Nanobody mutations at the surface of a ferric uptake regulation protein

The nanobody covered the N-terminal region of the ferric uptake regulation protein from Bacillota, a surface of helices and loops mixing hydrophobic and charged side chains, and also reached the C-terminal tail. All structures and binding effects described here were computed, not measured.

Target sequence: MSISKEKFKEMLKEKGLKVTNQRLLVLEVLADHRDRHMTAEDIYDLVKEDYPEIGLATIYRTVQLLLEMQLVDRINLDDGCVRYEIGEFFDGEERHHHHHHLICKTCGKVLPFKDDLLDELERHIEDATGFHVLDHELKFYGQCKECLERQNSTEKHVEV

Starting nanobody: EVQLVESGGGVVQPGGSLRLSCAASGFDFEDYGMSWVRQAPGKGPEWVSYISLFGLLTRYADSVKGRFTISRDNSKNTLYLQMNSLRPEDTALYYCAKPIGPGGYESFDLSSQGTLVTVSS

A model of the two together, with the target as the first chain:
């Protein structure tokens, strides 16, 4: 699904939020870095060069507001840092707002993963035991496609 | 298949200006931040500039800051680099690039032909 500035504006309006530059900036940063999960301080470091008037406290408040409105999601990688990602409905999701995460041990990329097999497992658990599953959380560690291809390739790459 | 086609290079005198264009196809251009990278004769690639997917954030290498302006038009799938006050050290083959890795400019696939900029008297 394409990500557009107009869609972000529509989503803010649908949630009853005023369209402001700082809200659009936070959403753009998270969308531009959707393969990476960022702390509020990471977001601040990216925006302060172009918009020095925006302080870290403003970034924190903006992220918290967007999180409350389910436009962004929070992720815990068990490293003591709170990180954020763009909300799943920007990917065309209509379901619950939790994701399974695939973590690349080589580059650190964190990828969302959704699979109907887990829904089938929950149904099986309910059928077999009577336990009603309310939620689950899965993290998988491995290598992303790009790192595997780089490992098996002699293609030219530019490092900055 | 990703295709990036650069144009607008040429020969110009010091202090002159050029505007580079990059036509993008084979991917959803508006979903990615984009960069300009240059390679001077006998040197390795050097990152020049970056623009976020809506253009709200821009970045420049110190060597070009204040002289170059990156922009994009997502409706035309086109990336631009306005180069002003050109210097002989700006002579290079210029590439536009889509990032390969997560966030920032850590690696690029330079499979395009680039556009040559020569600044000489």
């Amino acid at each position: 699904m394409s990500i557009s500035k107009e869609k972000f504006k529509e989503m803010l309006k649908e949630k009853g939020l005023k369209v402001t530059n700082q809200r659009l900036l936070v959403l753009e940063v998270l969308a531009d870095h959707r393969d990476r999960h960022m702390t509020a301080e990471d977001i601040y470091d990216l925006v302060k060069e172009d918009y020095p008037e925006i302080g870290l406290a403003t970034i924190y408040r903006t992220v918290q507001l967007l999180l409350e409105m389910q436009l962004v999601d929070r992720i815990n990688l068990d490293d003591g840092c709170v990180r954020y990602e763009i909300g799943e409905f920007f990917d065309g999701e209509e379901r619950h707002h939790h994701h399974h995460h695939l973590i690349c041990k080589t580059c650190g990329k964190v990828l969302p993963f959704k699979d109907d097999l887990l829904d089938e497992l929950e149904r099986h658990i309910e059928d077999a035991t009577g336990f009603h599953v309310l939620d689950h959380e899965l993290k998988f560690y491995g290598q992303c496609k790009e790192c595997l291809e780089r490992q098996n390739s002699t293609e030219k790459h530019v490092e900055v | 298949e990703v295709q990036l086609v650069e144009s607008g290079g040429g020969v110009v005198q010091p202090g002159g200006s050029l505007r580079l264009s990059c036509a993008a196809s084979g991917f959803d251009f508006e979903d990615y931040g984009m960069s300009w990278v240059r390679q001077a004769p006998g040197k390795g690639p050097e990152w020049v500039s970056y623009i976020s997917l809506f253009g709200l954030l821009t970045r420049y290498a110190d060597s070009v800051k204040g002289r170059f302006t990156i922009s994009r038009d997502n409706s035309k799938n086109t990336l631009y680099l306005q180069m002003n006050s050109l210097r002989p050290e700006d002579t290079a083959l210029y590439y536009c690039a889509k990032p390969i890795g997560p966030g920032g400019y850590e690696s690029f696939d330079l499979s395009s032909q680039g556009t040559l900029v020569t600044v000489s008297s």

Numbering ran sequentially along each chain, not by an antibody scheme. Each mutant was made from and compared with the incumbent, the best binder so far.

Mutating S to T at position 52, P to G at position 102 and G to D at position 103 was predicted to tighten binding. Binder T52 kept the hydrogen bond to target E28 and added contact with target D32. Where proline had rested against target D35, G102 formed backbone hydrogen bonds with target R34 and D35, perhaps through greater flexibility, while D103 only grazed that loop. All three were carried forward, their contributions unresolved.

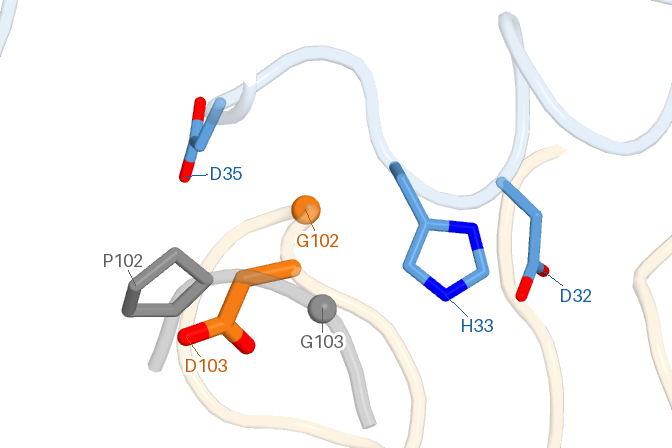
P to G at position 102 and G to D at position 103, with the old binder superposed on the new pose, old side chains gray, new ones orange and target D32, H33 and D35 blue. In every panel, a dashed line is a polar contact in that particular model; a bond that most other predictions lack is treated as absent in the text.

A mutant with F to K at position 54 and L to V at position 57 was far inferior in modelled binding. Binder F54 had lain against target I3, S4, K5, F8 and E28, and binder L57 against a largely hydrophobic patch including target L46 and V47. The mutant could not be placed reliably, possibly because both sites lost nonpolar bulk.

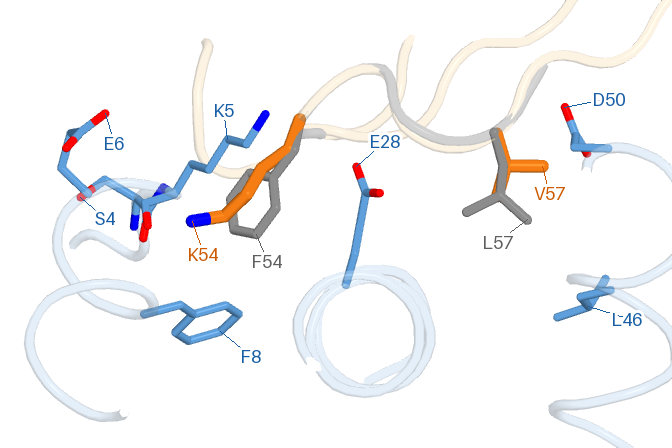
F to K at position 54 and L to V at position 57, overlaid on the incumbent's pose near target K5, F8, E28, L46 and D50.

Against the incumbent, Y to P at position 50 with L to I at position 57 lost on predicted binding. Proline gave up the tyrosine's hydrogen bond to target D32. Isoleucine, branched nearer the backbone than leucine, retained target L25 but lost V29, L46, V47 and D50.

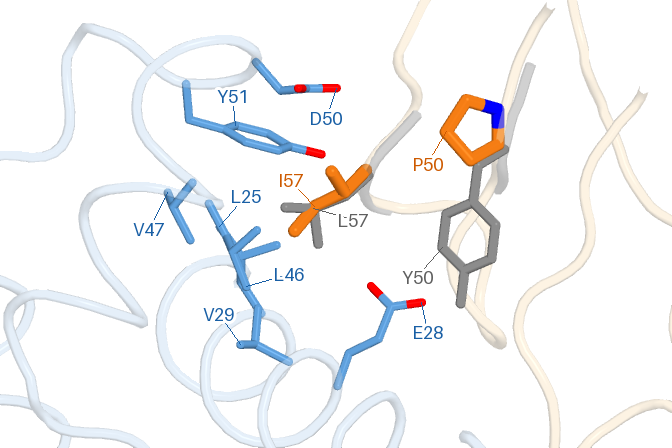
Y to P at position 50 and L to I at position 57, with target L25, V29, L46, V47 and D50.

Carrying T to V at position 58 and R to I at position 59, the nanobody was expected to bind more strongly. Binder V58 kept its backbone hydrogen bond to target D50. Binder I59 lay against target L46 and E49, forgoing arginine's salt bridges to E49 and D50, which suggested that nonpolar contact served this edge well. Binder L57 shifted from target L25 and V29 to Y51. Both mutations were retained.

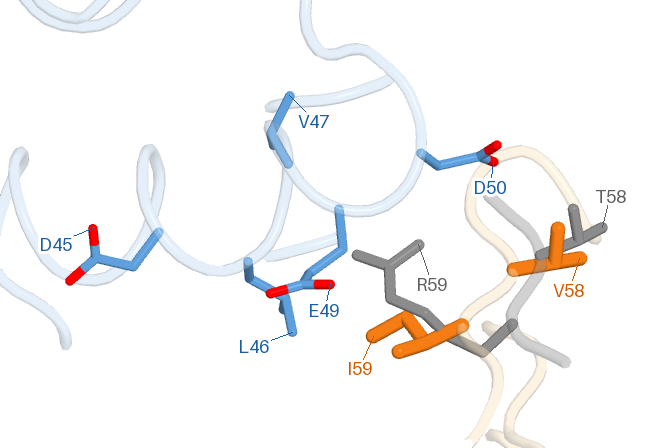
T to V at position 58 and R to I at position 59, with target L46, E49 and D50.

The mutant combining D to L at position 31, G to R at position 55 and G to R at position 104 showed a large loss of computed affinity. Binder D31 had hydrogen-bonded to target I3 and R34, and the binder G55 backbone to target E28. No dependable complex emerged, so crowding by the arginines remained conjecture.

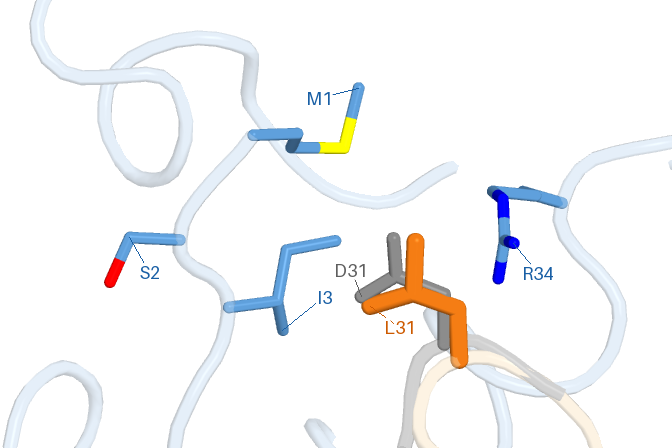
D to L at position 31, with target M1, S2, I3 and R34.

The predicted effect of G to N at position 104 alone was strongly negative, and no binding mode could be assigned. Binder G104 had only brushed target D32 and H33, so contacts did not explain the loss. The loop may have needed glycine's small size or backbone freedom.

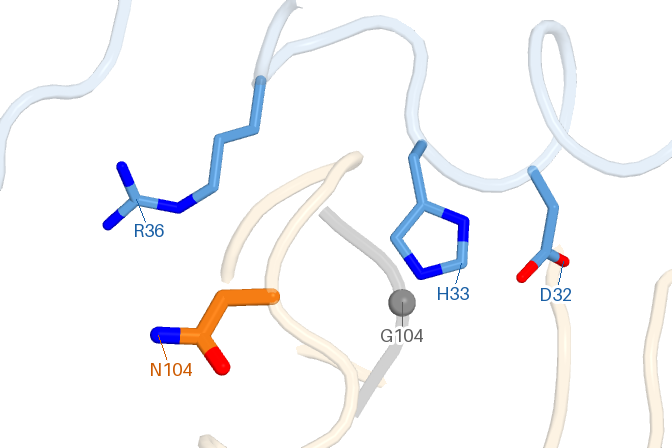
G to N at position 104, overlaid on the incumbent's pose near target D32, H33 and R36.

With F to W at position 54, the target was predicted to be held more tightly. Tryptophan preserved contact with target S4, K5, F8 and E28, reached target L27 and hydrogen-bonded to the backbone of target I3. Its larger ring and NH donor, which phenylalanine lacks, plausibly explained the gain. This mutant became the incumbent.

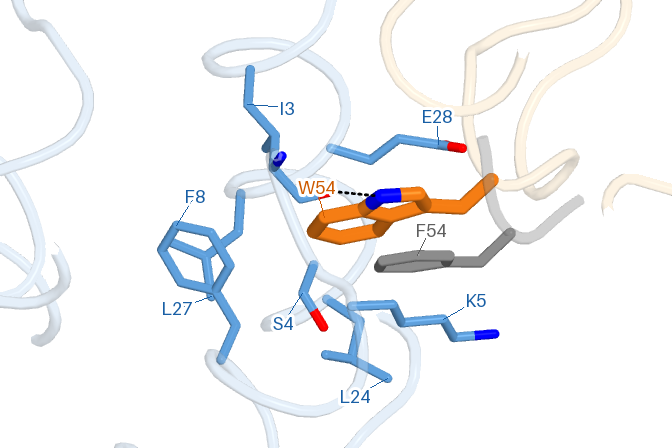
F to W at position 54, with target I3, K5, F8, L27 and E28.

Set against the incumbent, I to K at position 100 was about equal in computed binding and was not kept. Although the isoleucine had met target E146 in an earlier model, neither side chain engaged the target consistently here.

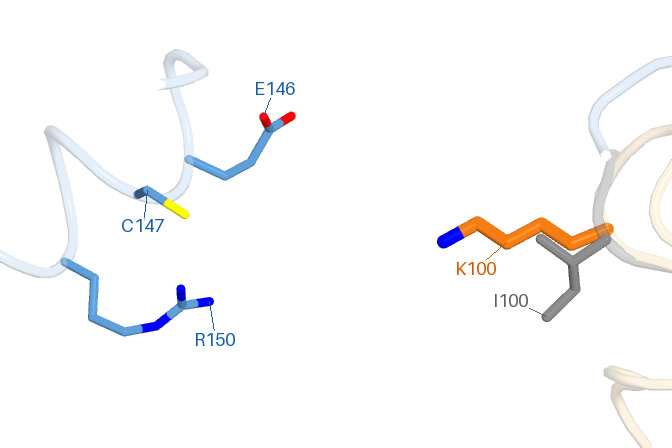
I to K at position 100, with target E146, C147 and R150.

Together, G to R at position 33 and L to N at position 57 lost heavily on predicted binding, leaving the complex uncertain. Arginine may have obstructed the backbone hydrogen bond from binder G33 to target D32, while polar asparagine seemed ill suited to leucine's place beside target L46, V47 and Y51.

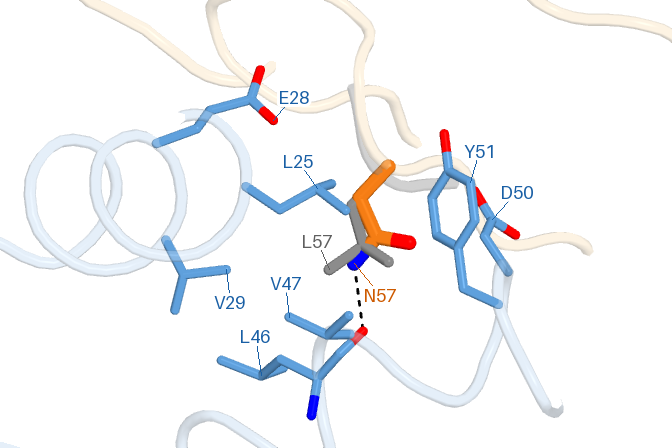
L to N at position 57, with target L46, V47, D50 and Y51.

With E to D at position 30, F to P at position 108 and L to V at position 110, the nanobody was modelled as a weaker binder. The shorter binder D30 lost the hydrogen bond to target S2, and proline lost the aromatic ring's contact with target V160. Binder position 110 had no lasting contact in either form.

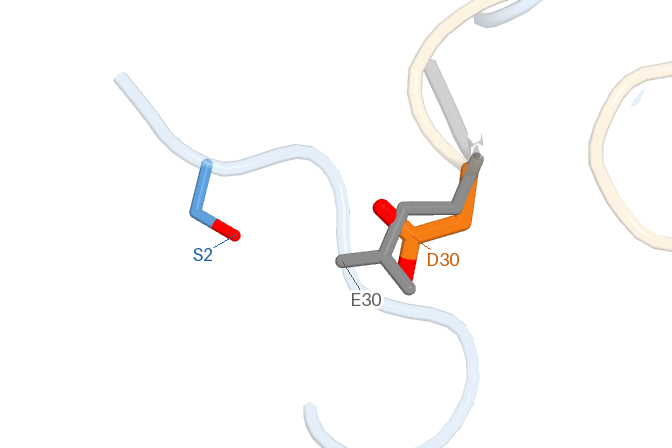
E to D at position 30, with target S2.

The binder carrying S to F at position 107 showed a loss of predicted affinity. Serine had scarcely reached target E159, whereas phenylalanine lay against target R150 and E159. Binder L57, however, lost target Y51, so the added peripheral contact may have come at a cost to the central fit.

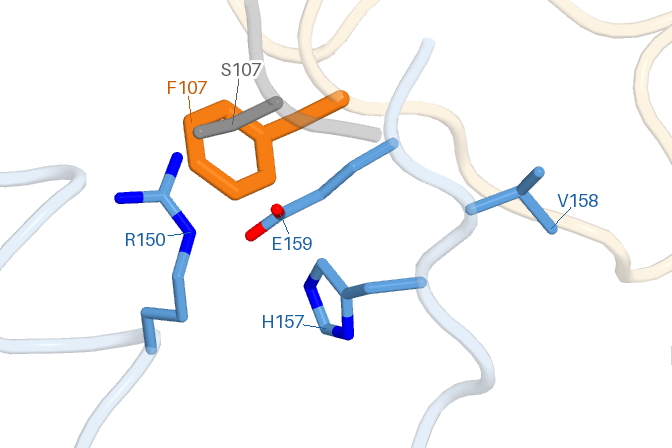
S to F at position 107, with target R150, H157, V158 and E159.

The computed effect of I to F at position 100 was roughly neutral, and the incumbent stood. The ring added contact with target E146 and R150, but, as with lysine, the choice of side chain here appeared to matter little.

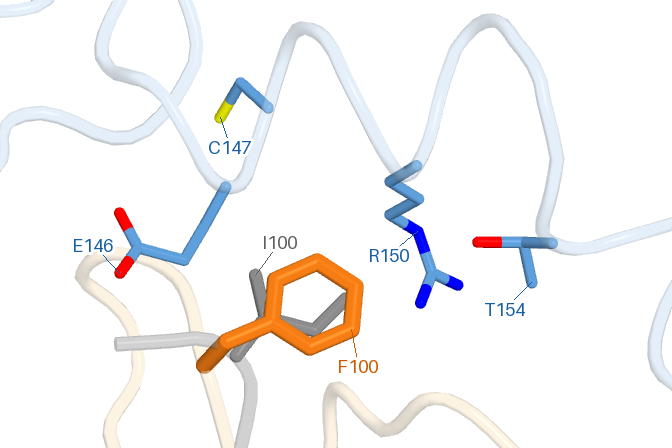
I to F at position 100, with target E146, C147, R150 and T154.

Adopting D to P at position 31, G to L at position 102 and F to R at position 108 was predicted to weaken binding greatly. Binder P31 lost the hydrogen bond to target I3, binder L102 lacked glycine's backbone bonds to target R34 and D35, and binder R108 let go of target V160. Hydrogen bonds from binder E30 to target S2 and binder G33 to target D32 also disappeared, suggesting wider disturbance.

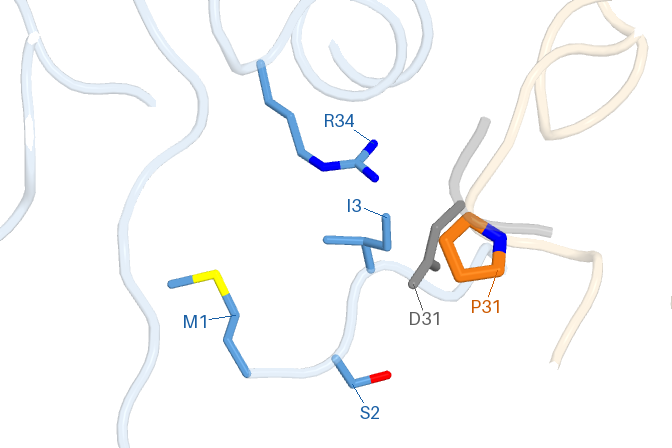
D to P at position 31, with target M1, S2, I3 and R34.

A mutant with W to V at position 54, L to E at position 56 and V to Y at position 58 was far inferior in predicted binding and gave no trustworthy arrangement. Valine probably could not fill tryptophan's site. Glutamate introduced a likely unfavorable negative charge where binder L56 had met target L24, L25 and the acidic E28.

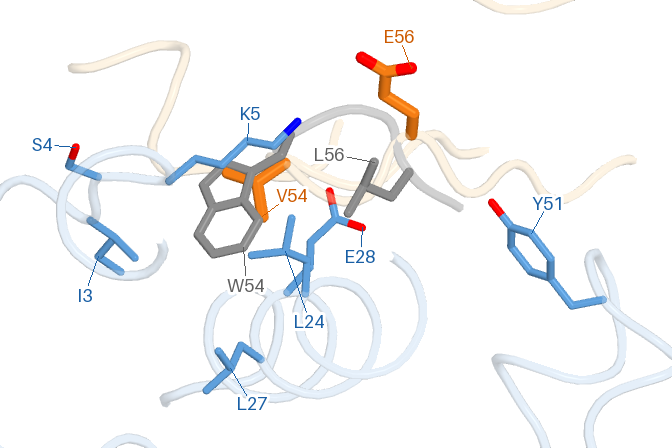
W to V at position 54 and L to E at position 56, overlaid on the incumbent's pose near target I3, L24, L27, E28 and Y51.

Against the incumbent, L to G at position 57 with E to Y at position 106 lost by a wide margin in modelled binding. Glycine made a backbone hydrogen bond to target E28 but abandoned L46, V47, D50 and Y51, and binder W54 lost target F8. New contact between binder Y106 and target V160 evidently did not compensate.

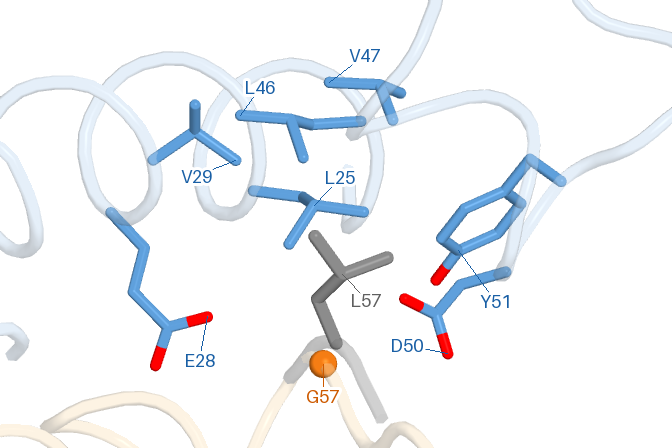
L to G at position 57, with target E28, L46, V47, D50 and Y51.

Carrying D to K at position 31, Y to F at position 32 and L to I at position 57, the nanobody was expected to bind more weakly. Binder K31 gained a salt bridge to target D91, but both it and binder W54 lacked the former hydrogen bonds to target I3. Binder F32 stayed marginal, and isoleucine again touched only target L25.

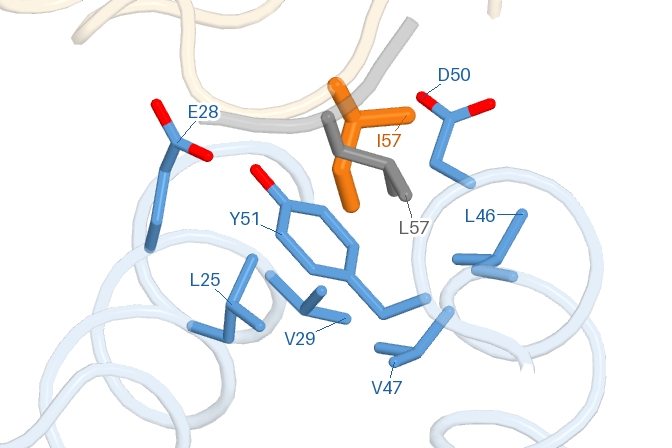
L to I at position 57, with target L25, L46, V47, D50 and Y51.

The best design overall combined T52, W54, V58, I59, G102 and D103. It had a confidently modelled interface and was predicted to bind far better than the starting nanobody.

Final sequence: EVQLVESGGGVVQPGGSLRLSCAASGFDFEDYGMSWVRQAPGKGPEWVSYITLWGLLVIYADSVKGRFTISRDNSKNTLYLQMNSLRPEDTALYYCAKPIGGDGYESFDLSSQGTLVTVSS

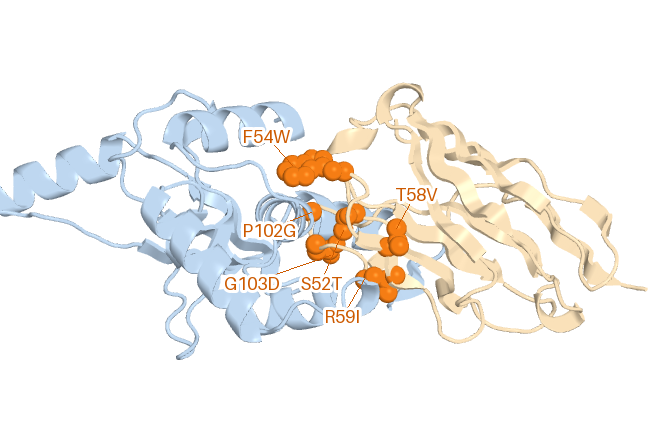
The final complex, with the target pale blue, the binder pale orange and side chains that differ from the start as orange spheres.

The predictions favored an interface built on binder positions 52 to 59. The clearest preference was for tryptophan at 54, filling the site by target F8 and L27 while donating a hydrogen bond. Leucines at 56 and 57 covered the neighboring hydrophobic surface, and every mutant replacing either fared worse, though always with other mutations. Threonine at 52, glycine at 102 and aspartate at 103 were favored as a group, as were the branched nonpolar side chains at 58 and 59.

Around this core, the predictions favored keeping the binder's hydrogen-bonding E30, D31 and Y50, its aromatic F108 and its glycines at 33, 55 and 104, although only G104 was tested alone. They argued against enlarging those glycines or putting small or charged residues at 54, 56 and 57, and offered no reward for extra aromatic contact with the target's C-terminal region from positions 100 or 107.